# Tuning a minibinder against a ryncolin-4-like protein

The target, ryncolin-4-like isoform X1 from Saccostrea cucullata (possibly a single domain of it): MTTEGGGWTVIQRRIHTGTTIFYRTWKDYKTGFGHAGSDYWLGNDAIHTLSSRSAQELLVELEQFTGAKAYARYSKFAIDDEKNKYKLSISGYSGNAGDGLKYHNGQFFATKDRPGSTNCPITYQGAWWNYSNCYKSNLNGPYHKAASNTYKAIVWIPWKDKTALKSTRMMIRPKK

The starting minibinder, 64 residues long: MIKIEVYKWDDDGETKINIIIKDLDTGKEYYILINLDKGTAKLVFIDEDGNQKVIDLKDLKKLL

The predicted pose of the binder on its target:
Amino acid sequence: MTTEGGGWTVIQRRIHTGTTIFYRTWKDYKTGFGHAGSDYWLGNDAIHTLSSRSAQELLVELEQFTGAKAYARYSKFAIDDEKNKYKLSISGYSGNAGDGLKYHNGQFFATKDRPGSTNCPITYQGAWWNYSNCYKSNLNGPYHKAASNTYKAIVWIPWKDKTALKSTRMMIRPKK
Amino acid sequence: MIKIEVYKWDDDGETKINIIIKDLDTGKEYYILINLDKGTAKLVFIDEDGNQKVIDLKDLKKLL
């Protein structure tokens, strides 16, 4: 948790050398999986605890296979508890990647075994706060080891559409 | 070889069941999504072209 003034907690990471499968169940996303130094999902219960204990900001870092990097920062980030389906509260966008979470605000988390009304996790083989047109970002999608052009991938639509990303990291920290 | 997983949960007072049918030879998965309170069941899968197919099982009789 070492970027830009410290205090960051990594809640999600995807890297080229990672081997963790992210097409997983509600229980796995609830409890977390992967390894802190590699592919990683902290767990929705832990993320809820952190974001309900104090106001959090979110930093999303993205990297293409070309080496190009971009980021999205949000001054407000929280998710509800499991009873409220880990509903996302997100606002206050800044950055150069474009706002890939704008339409996800207020949406419920969905996984392949609890896919919501649109079945987006089944279609795009991930887990996210899907909305009626599925996503503008799919960071828990299938990892591609090259810059594939497919929506069944780790993508941030406002930045490079369906071009698969090399790495991602989502981090939260308490607001000042 | 076929593996079946069944998940049941409460969704805002409605009882939901998801039956996941895994074809371990092909890697294909099929989902039967049930809402016991509304009496609905849907078969969901991704076809060979990559498109989501949703079949309401109450309408299966009309397809035959």

The binder sets its beta strands against a site made mostly of loops. On the target, this includes the charged stretch Lys112, Asp113 and Arg114, the neighboring Pro115 and Asn119, helical Ile122 and Thr123, and Tyr23, Lys85 and Lys152. Every structure and binding outcome here is computed, not measured. Each variant is made from the running best and compared with it.

## Aromatic and charged contacts

What does Tyr31Trp, on the binder's third strand, do to binding?

Prediction: It is expected to reduce affinity greatly. Tyr31 hydrogen-bonds to the target's Tyr23 and packs against Lys112 and Ile122. Tryptophan lacks the hydroxyl and may be too bulky, though the variant cannot be placed reliably enough to tell.

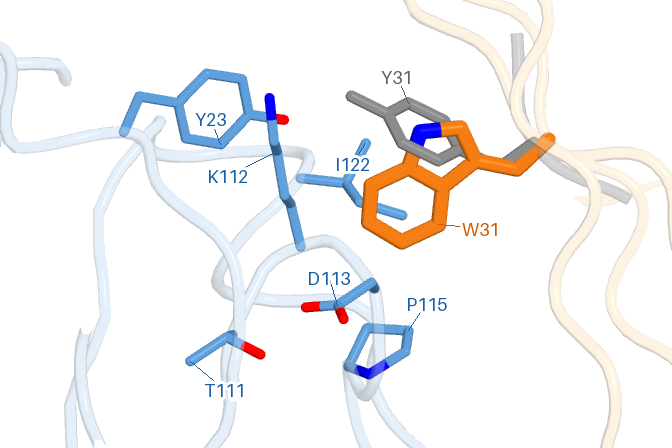
Tyr31Trp laid onto the earlier pose near Tyr23, Lys112 and Ile122, with the old side chain gray, the new one orange and target residues blue. Here and below, any dashes link polar atoms that lie close in one sampled model; the discussion ignores those that don't recur across predictions.

How does Asp12Arg, in a binder loop, fare?

Prediction: This variant is predicted to bind worse. Asp12 forms a salt bridge with the target's Lys85, which arginine would probably repel. The variant's position on the target is uncertain.

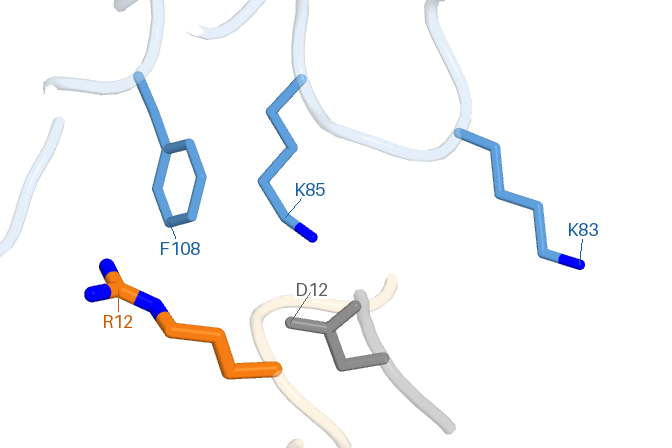
Asp12Arg beside the target's Lys83, Lys85 and Phe108.

What follows from combining Asp11Glu on the first strand with Gln52Leu on the fifth?

Prediction: The pair is expected to enhance affinity greatly. The longer Glu11 keeps the salt bridge to the target's Lys85 and also packs against it. Leu52 trades glutamine's hydrogen bonds to the target's Asn119 and Thr123 for packing on Asn119 and Ile122. Either edit could supply the gain, and both enter the running best.

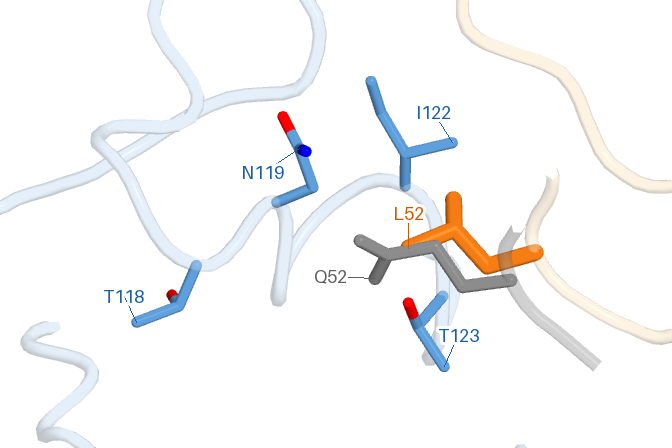
Gln52Leu among the target's Thr118, Asn119, Ile122 and Thr123.

What happens with Glu29Lys on the third strand?

Prediction: Predicted binding weakens sharply. Glu29 pairs with the target's Lys112, so lysine would put like charges together. Repulsion is an inference, since no dependable pose emerges.

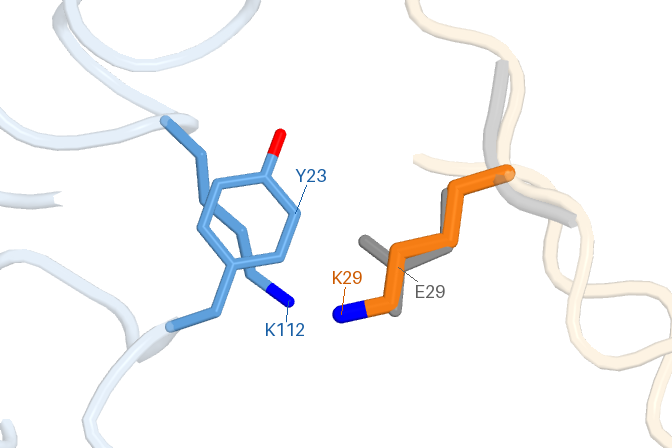
Glu29Lys laid onto the earlier pose beside the target's Tyr23 and Lys112.

## Around the target's helix

How does Val44His, on the fourth strand, affect the design?

Prediction: The variant is predicted to bind far worse. Val44 rests against the target's Ile122, a natural nonpolar pairing. A larger, polar ring may fit poorly there, although the resulting arrangement is unresolved.

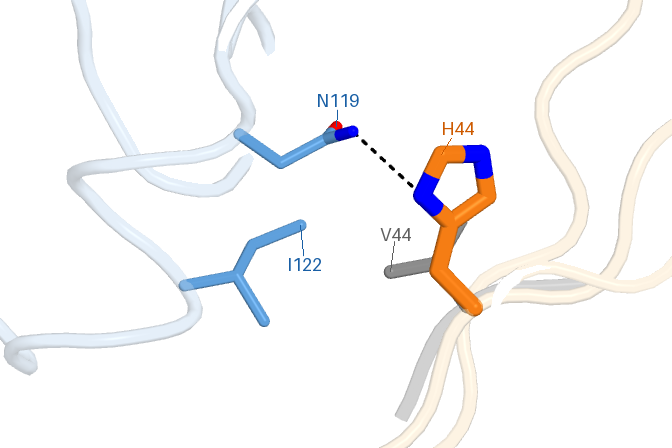
Val44His near the target's Asn119 and Ile122.

What is the effect of Leu52Phe?

Prediction: Affinity is expected to fall steeply. Leu52 fits against the target's Asn119 and Ile122, while the phenylalanine variant has no trustworthy placement. The broad, rigid ring may be the wrong shape despite being nonpolar.

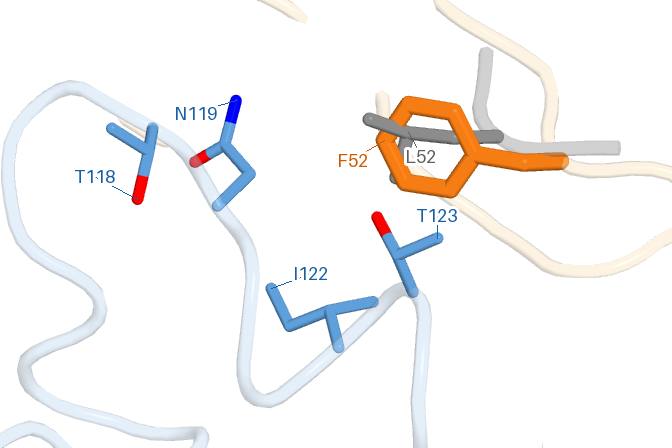
Leu52Phe beside the target's Asn119, Ile122 and Thr123.

And Ile46Leu, on the fourth strand?

Prediction: This edit is predicted to strengthen binding, and it joins the running best. Both side chains pack against the target's Ile122, so the contacts do not explain the gain. Leucine's different branching may fit more comfortably.

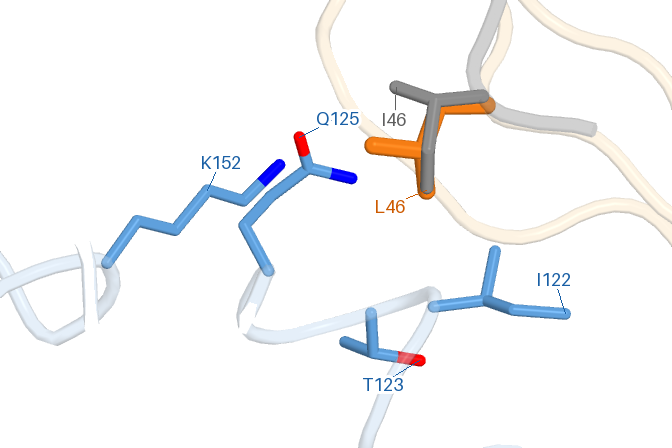
Ile46Leu near the target's Ile122, Thr123, Gln125 and Lys152.

## Facing the charged loop

What does Trp9Gln do on the first strand?

Prediction: It is expected to reduce affinity substantially. Both residues pack on the target's Arg114, but glutamine has no aromatic face to offer the positive charge, a likely reason for the drop. Elsewhere, binder Asn18 loses its backbone bond to Lys112 and its packing on Asp113, and Leu52 leaves Asn119. New contacts from binder Glu11 to Arg114 and Ile20 to Lys112 do not compensate.

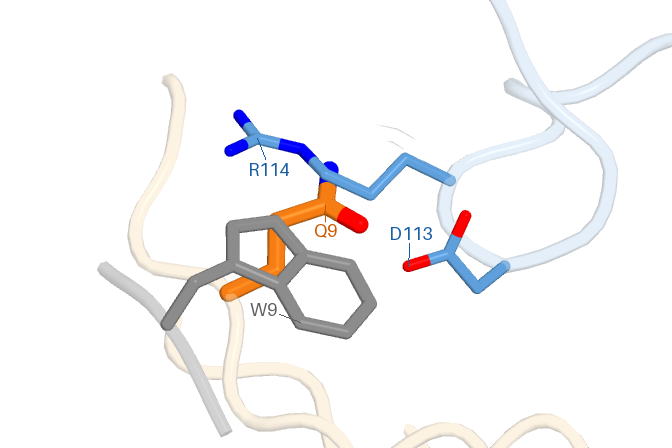
Trp9Gln beside the target's Asp113 and Arg114.

How does Tyr31His compare?

Prediction: The variant is predicted to bind better and becomes the running best. His31 keeps tyrosine's packing on the target's Ile122 but gives up Tyr23 and Lys112. Binder Glu29 leaves its salt bridge with Lys112 to hydrogen-bond and pack with Tyr23. A smaller ring may allow this rearrangement, consistent with the poor result for tryptophan.

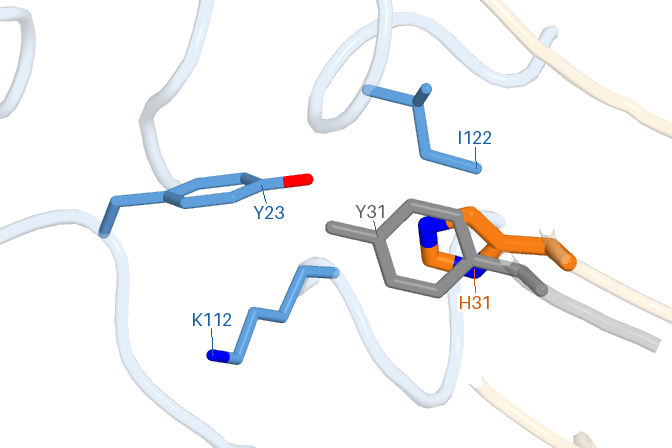
Tyr31His with the target's Tyr23, Lys112 and Ile122.

What comes of Asn18Lys, on the second strand?

Prediction: A large loss of affinity is expected. Asn18 hydrogen-bonds to the backbone of the target's Lys112 and Asp113 and packs on Asp113. A long lysine probably cannot reproduce that geometry, even with an acid nearby. The variant's pose remains in doubt.

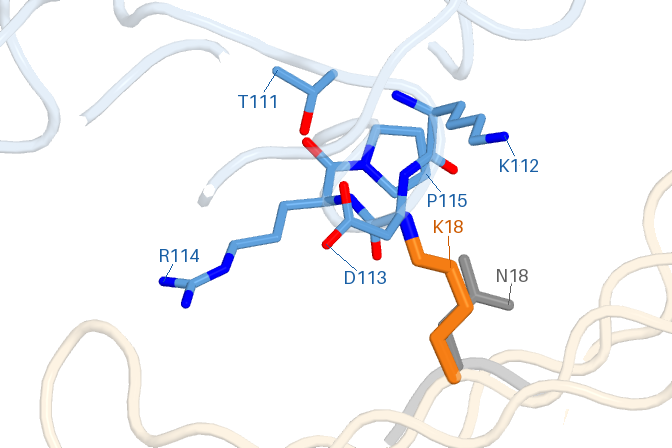
Asn18Lys laid onto the earlier pose along the target's Lys112, Asp113 and Arg114.

What about Asn18Ile?

Prediction: This edit is predicted to weaken binding severely. Isoleucine still packs on the target's Asp113, but its side chain cannot hydrogen-bond. Binder Tyr7 loses Asp113, Glu29 swings from Tyr23 back to Lys112, and His31 gains packing and a backbone bond with Lys112. Both replacements suggest that this position needs asparagine's short amide.

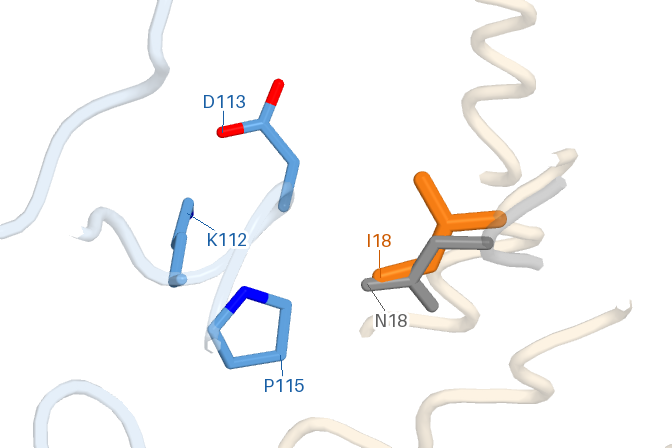
Asn18Ile against the target's Lys112, Asp113 and Pro115.

How do Leu33Phe, on the third strand, and Leu46Met perform together?

Prediction: The pair is expected to reduce affinity. Leu33 packs on the target's Pro115, and Phe33 adds Asp113 and Ile122. Met46 packs on Ile122 and Thr123, which Leu46 by now only grazes. However, binder Asn18 loses its backbone bonds and Tyr7 loses Asp113. The target's Lys112 gains contacts with binder Glu29 and His31 but lies near the like-charged binder Lys22. Added bulk may displace the sheet, though neither edit can be singled out.

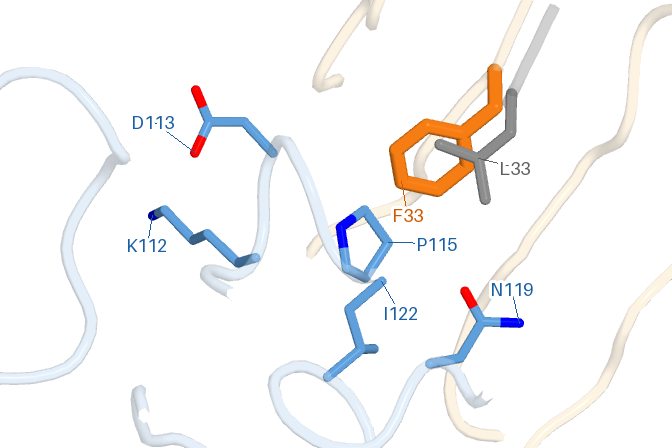
Leu33Phe near the target's Asp113, Pro115 and Ile122.

## Across the binder's sheet

What is the result of Tyr7Phe on the first strand?

Prediction: Expected affinity is essentially unchanged, and the running best keeps tyrosine. Either ring packs on the target's Thr25 and Asp113, suggesting that the hydroxyl adds little.

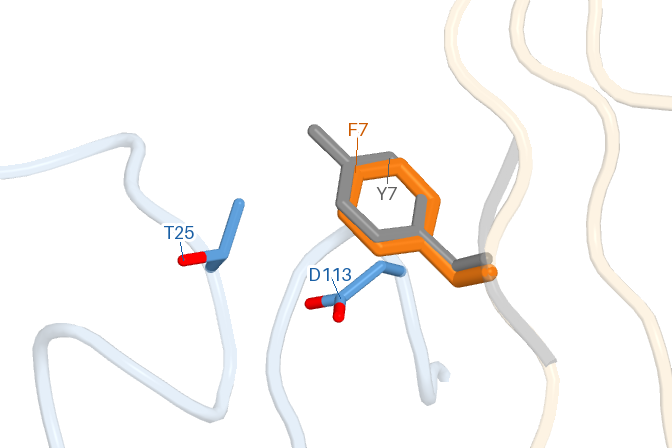
Tyr7Phe beside the target's Thr25 and Asp113.

What happens when Glu11Ala accompanies Ile20Val on the second strand?

Prediction: The variant is predicted to bind much worse. Alanine cannot form Glu11's salt bridge to the target's Lys85, and valine shortens a side chain that packs on Asp113. With no reliable pose, this variant alone cannot separate their effects.

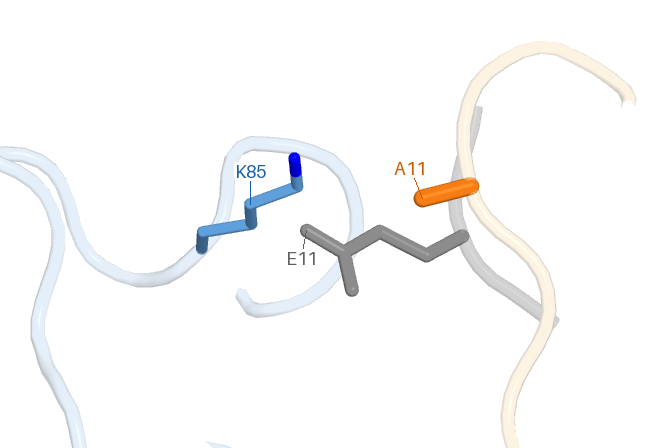
Glu11Ala opposite the target's Lys85.

How does Leu52Asn fare?

Prediction: Modelled binding weakens markedly. Leu52 packs on the target's Asn119, whereas asparagine only brushes Asn119 and Thr123. Alongside the glutamine and phenylalanine results, this suggests a preference for a medium-sized aliphatic side chain.

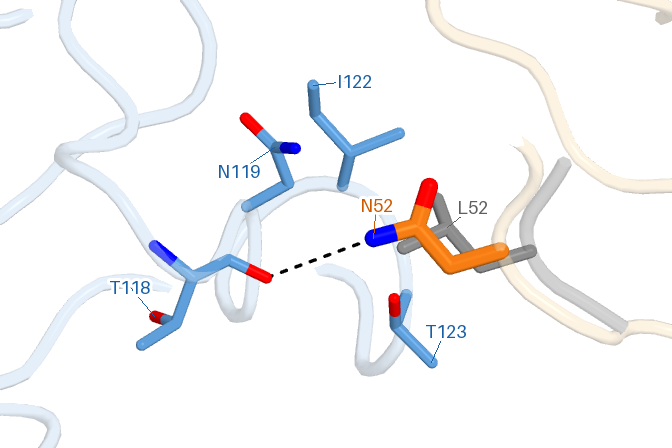
Leu52Asn near the target's Asn119, Ile122 and Thr123.

What do Glu11Asp and Gly50Lys, on the fifth strand, do together?

Prediction: The variant is predicted to bind about as well, and neither edit is kept. Asp11 loses the packing on the target's Lys85 but retains the salt bridge. Position 50 bonds to the target's Lys152 through its backbone, which lysine preserves. Unless these edits offset each other, Leu52 probably supplied most of the earlier paired gain.

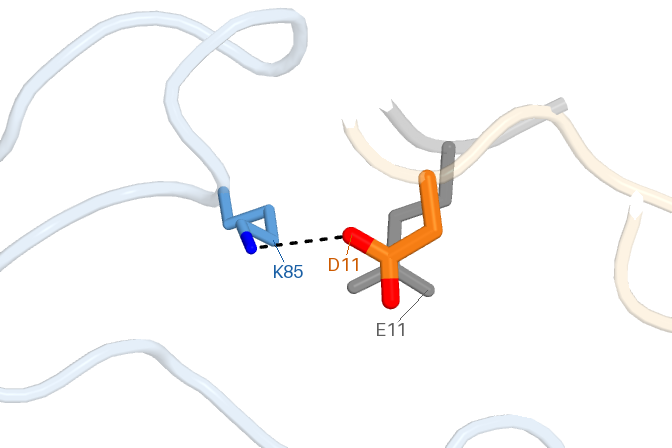
Glu11Asp facing the target's Lys85.

What does Ile20Val do by itself?

Prediction: It leaves expected affinity about level, and the running best keeps isoleucine. Val20 loses steady contact with the target's Asp113, while binder Asn18 loses its packing there and its bond to Lys112, keeping the Asp113 backbone bond. These losses appear tolerable, which points to Glu11Ala as the main liability in the earlier pair.

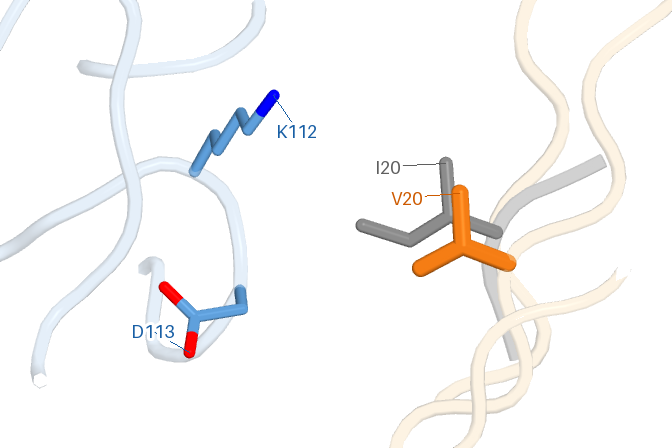
Ile20Val near the target's Lys112 and Asp113.

## What the target asks of a binder

The overall best design carries Asp11Glu, Tyr31His, Ile46Leu and Gln52Leu. It is predicted to bind far better than the start, with a confidently modelled interface.

Its sequence: MIKIEVYKWDEDGETKINIIIKDLDTGKEYHILINLDKGTAKLVFLDEDGNLKVIDLKDLKKLL

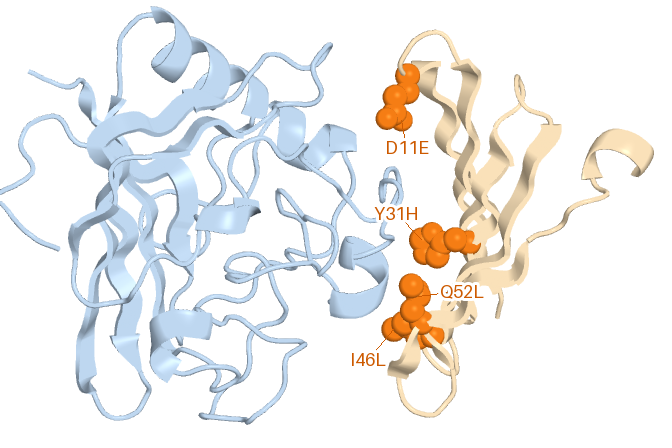
The final complex, with the target pale blue, the binder pale orange and side chains that differ from the start as orange spheres.

Along the target's charged loop, the predictions favor binder Trp9 against Arg114 and Asn18 bonded to the backbone, apparently above all at Asp113. They favor acids at binder positions 11 and 12 facing Lys85, and Glu29 near Tyr23 and Lys112.

Around the target's Pro115, Asn119 and Ile122, they favor modest side chains on the binder: a small histidine ring at 31, valine at 44 and leucine at 33, 46 and 52, with position 33 tested only in a pair. Position 7 accepts tyrosine or phenylalanine, 20 accepts isoleucine or valine, and 50 appears to work through its backbone.

The predictions argue against positive charges at 12, 18 and 29, removing the acid at 11, a nonpolar residue at 18, polar amides at 9 and 52, and oversized rings at 31, 44 and 52.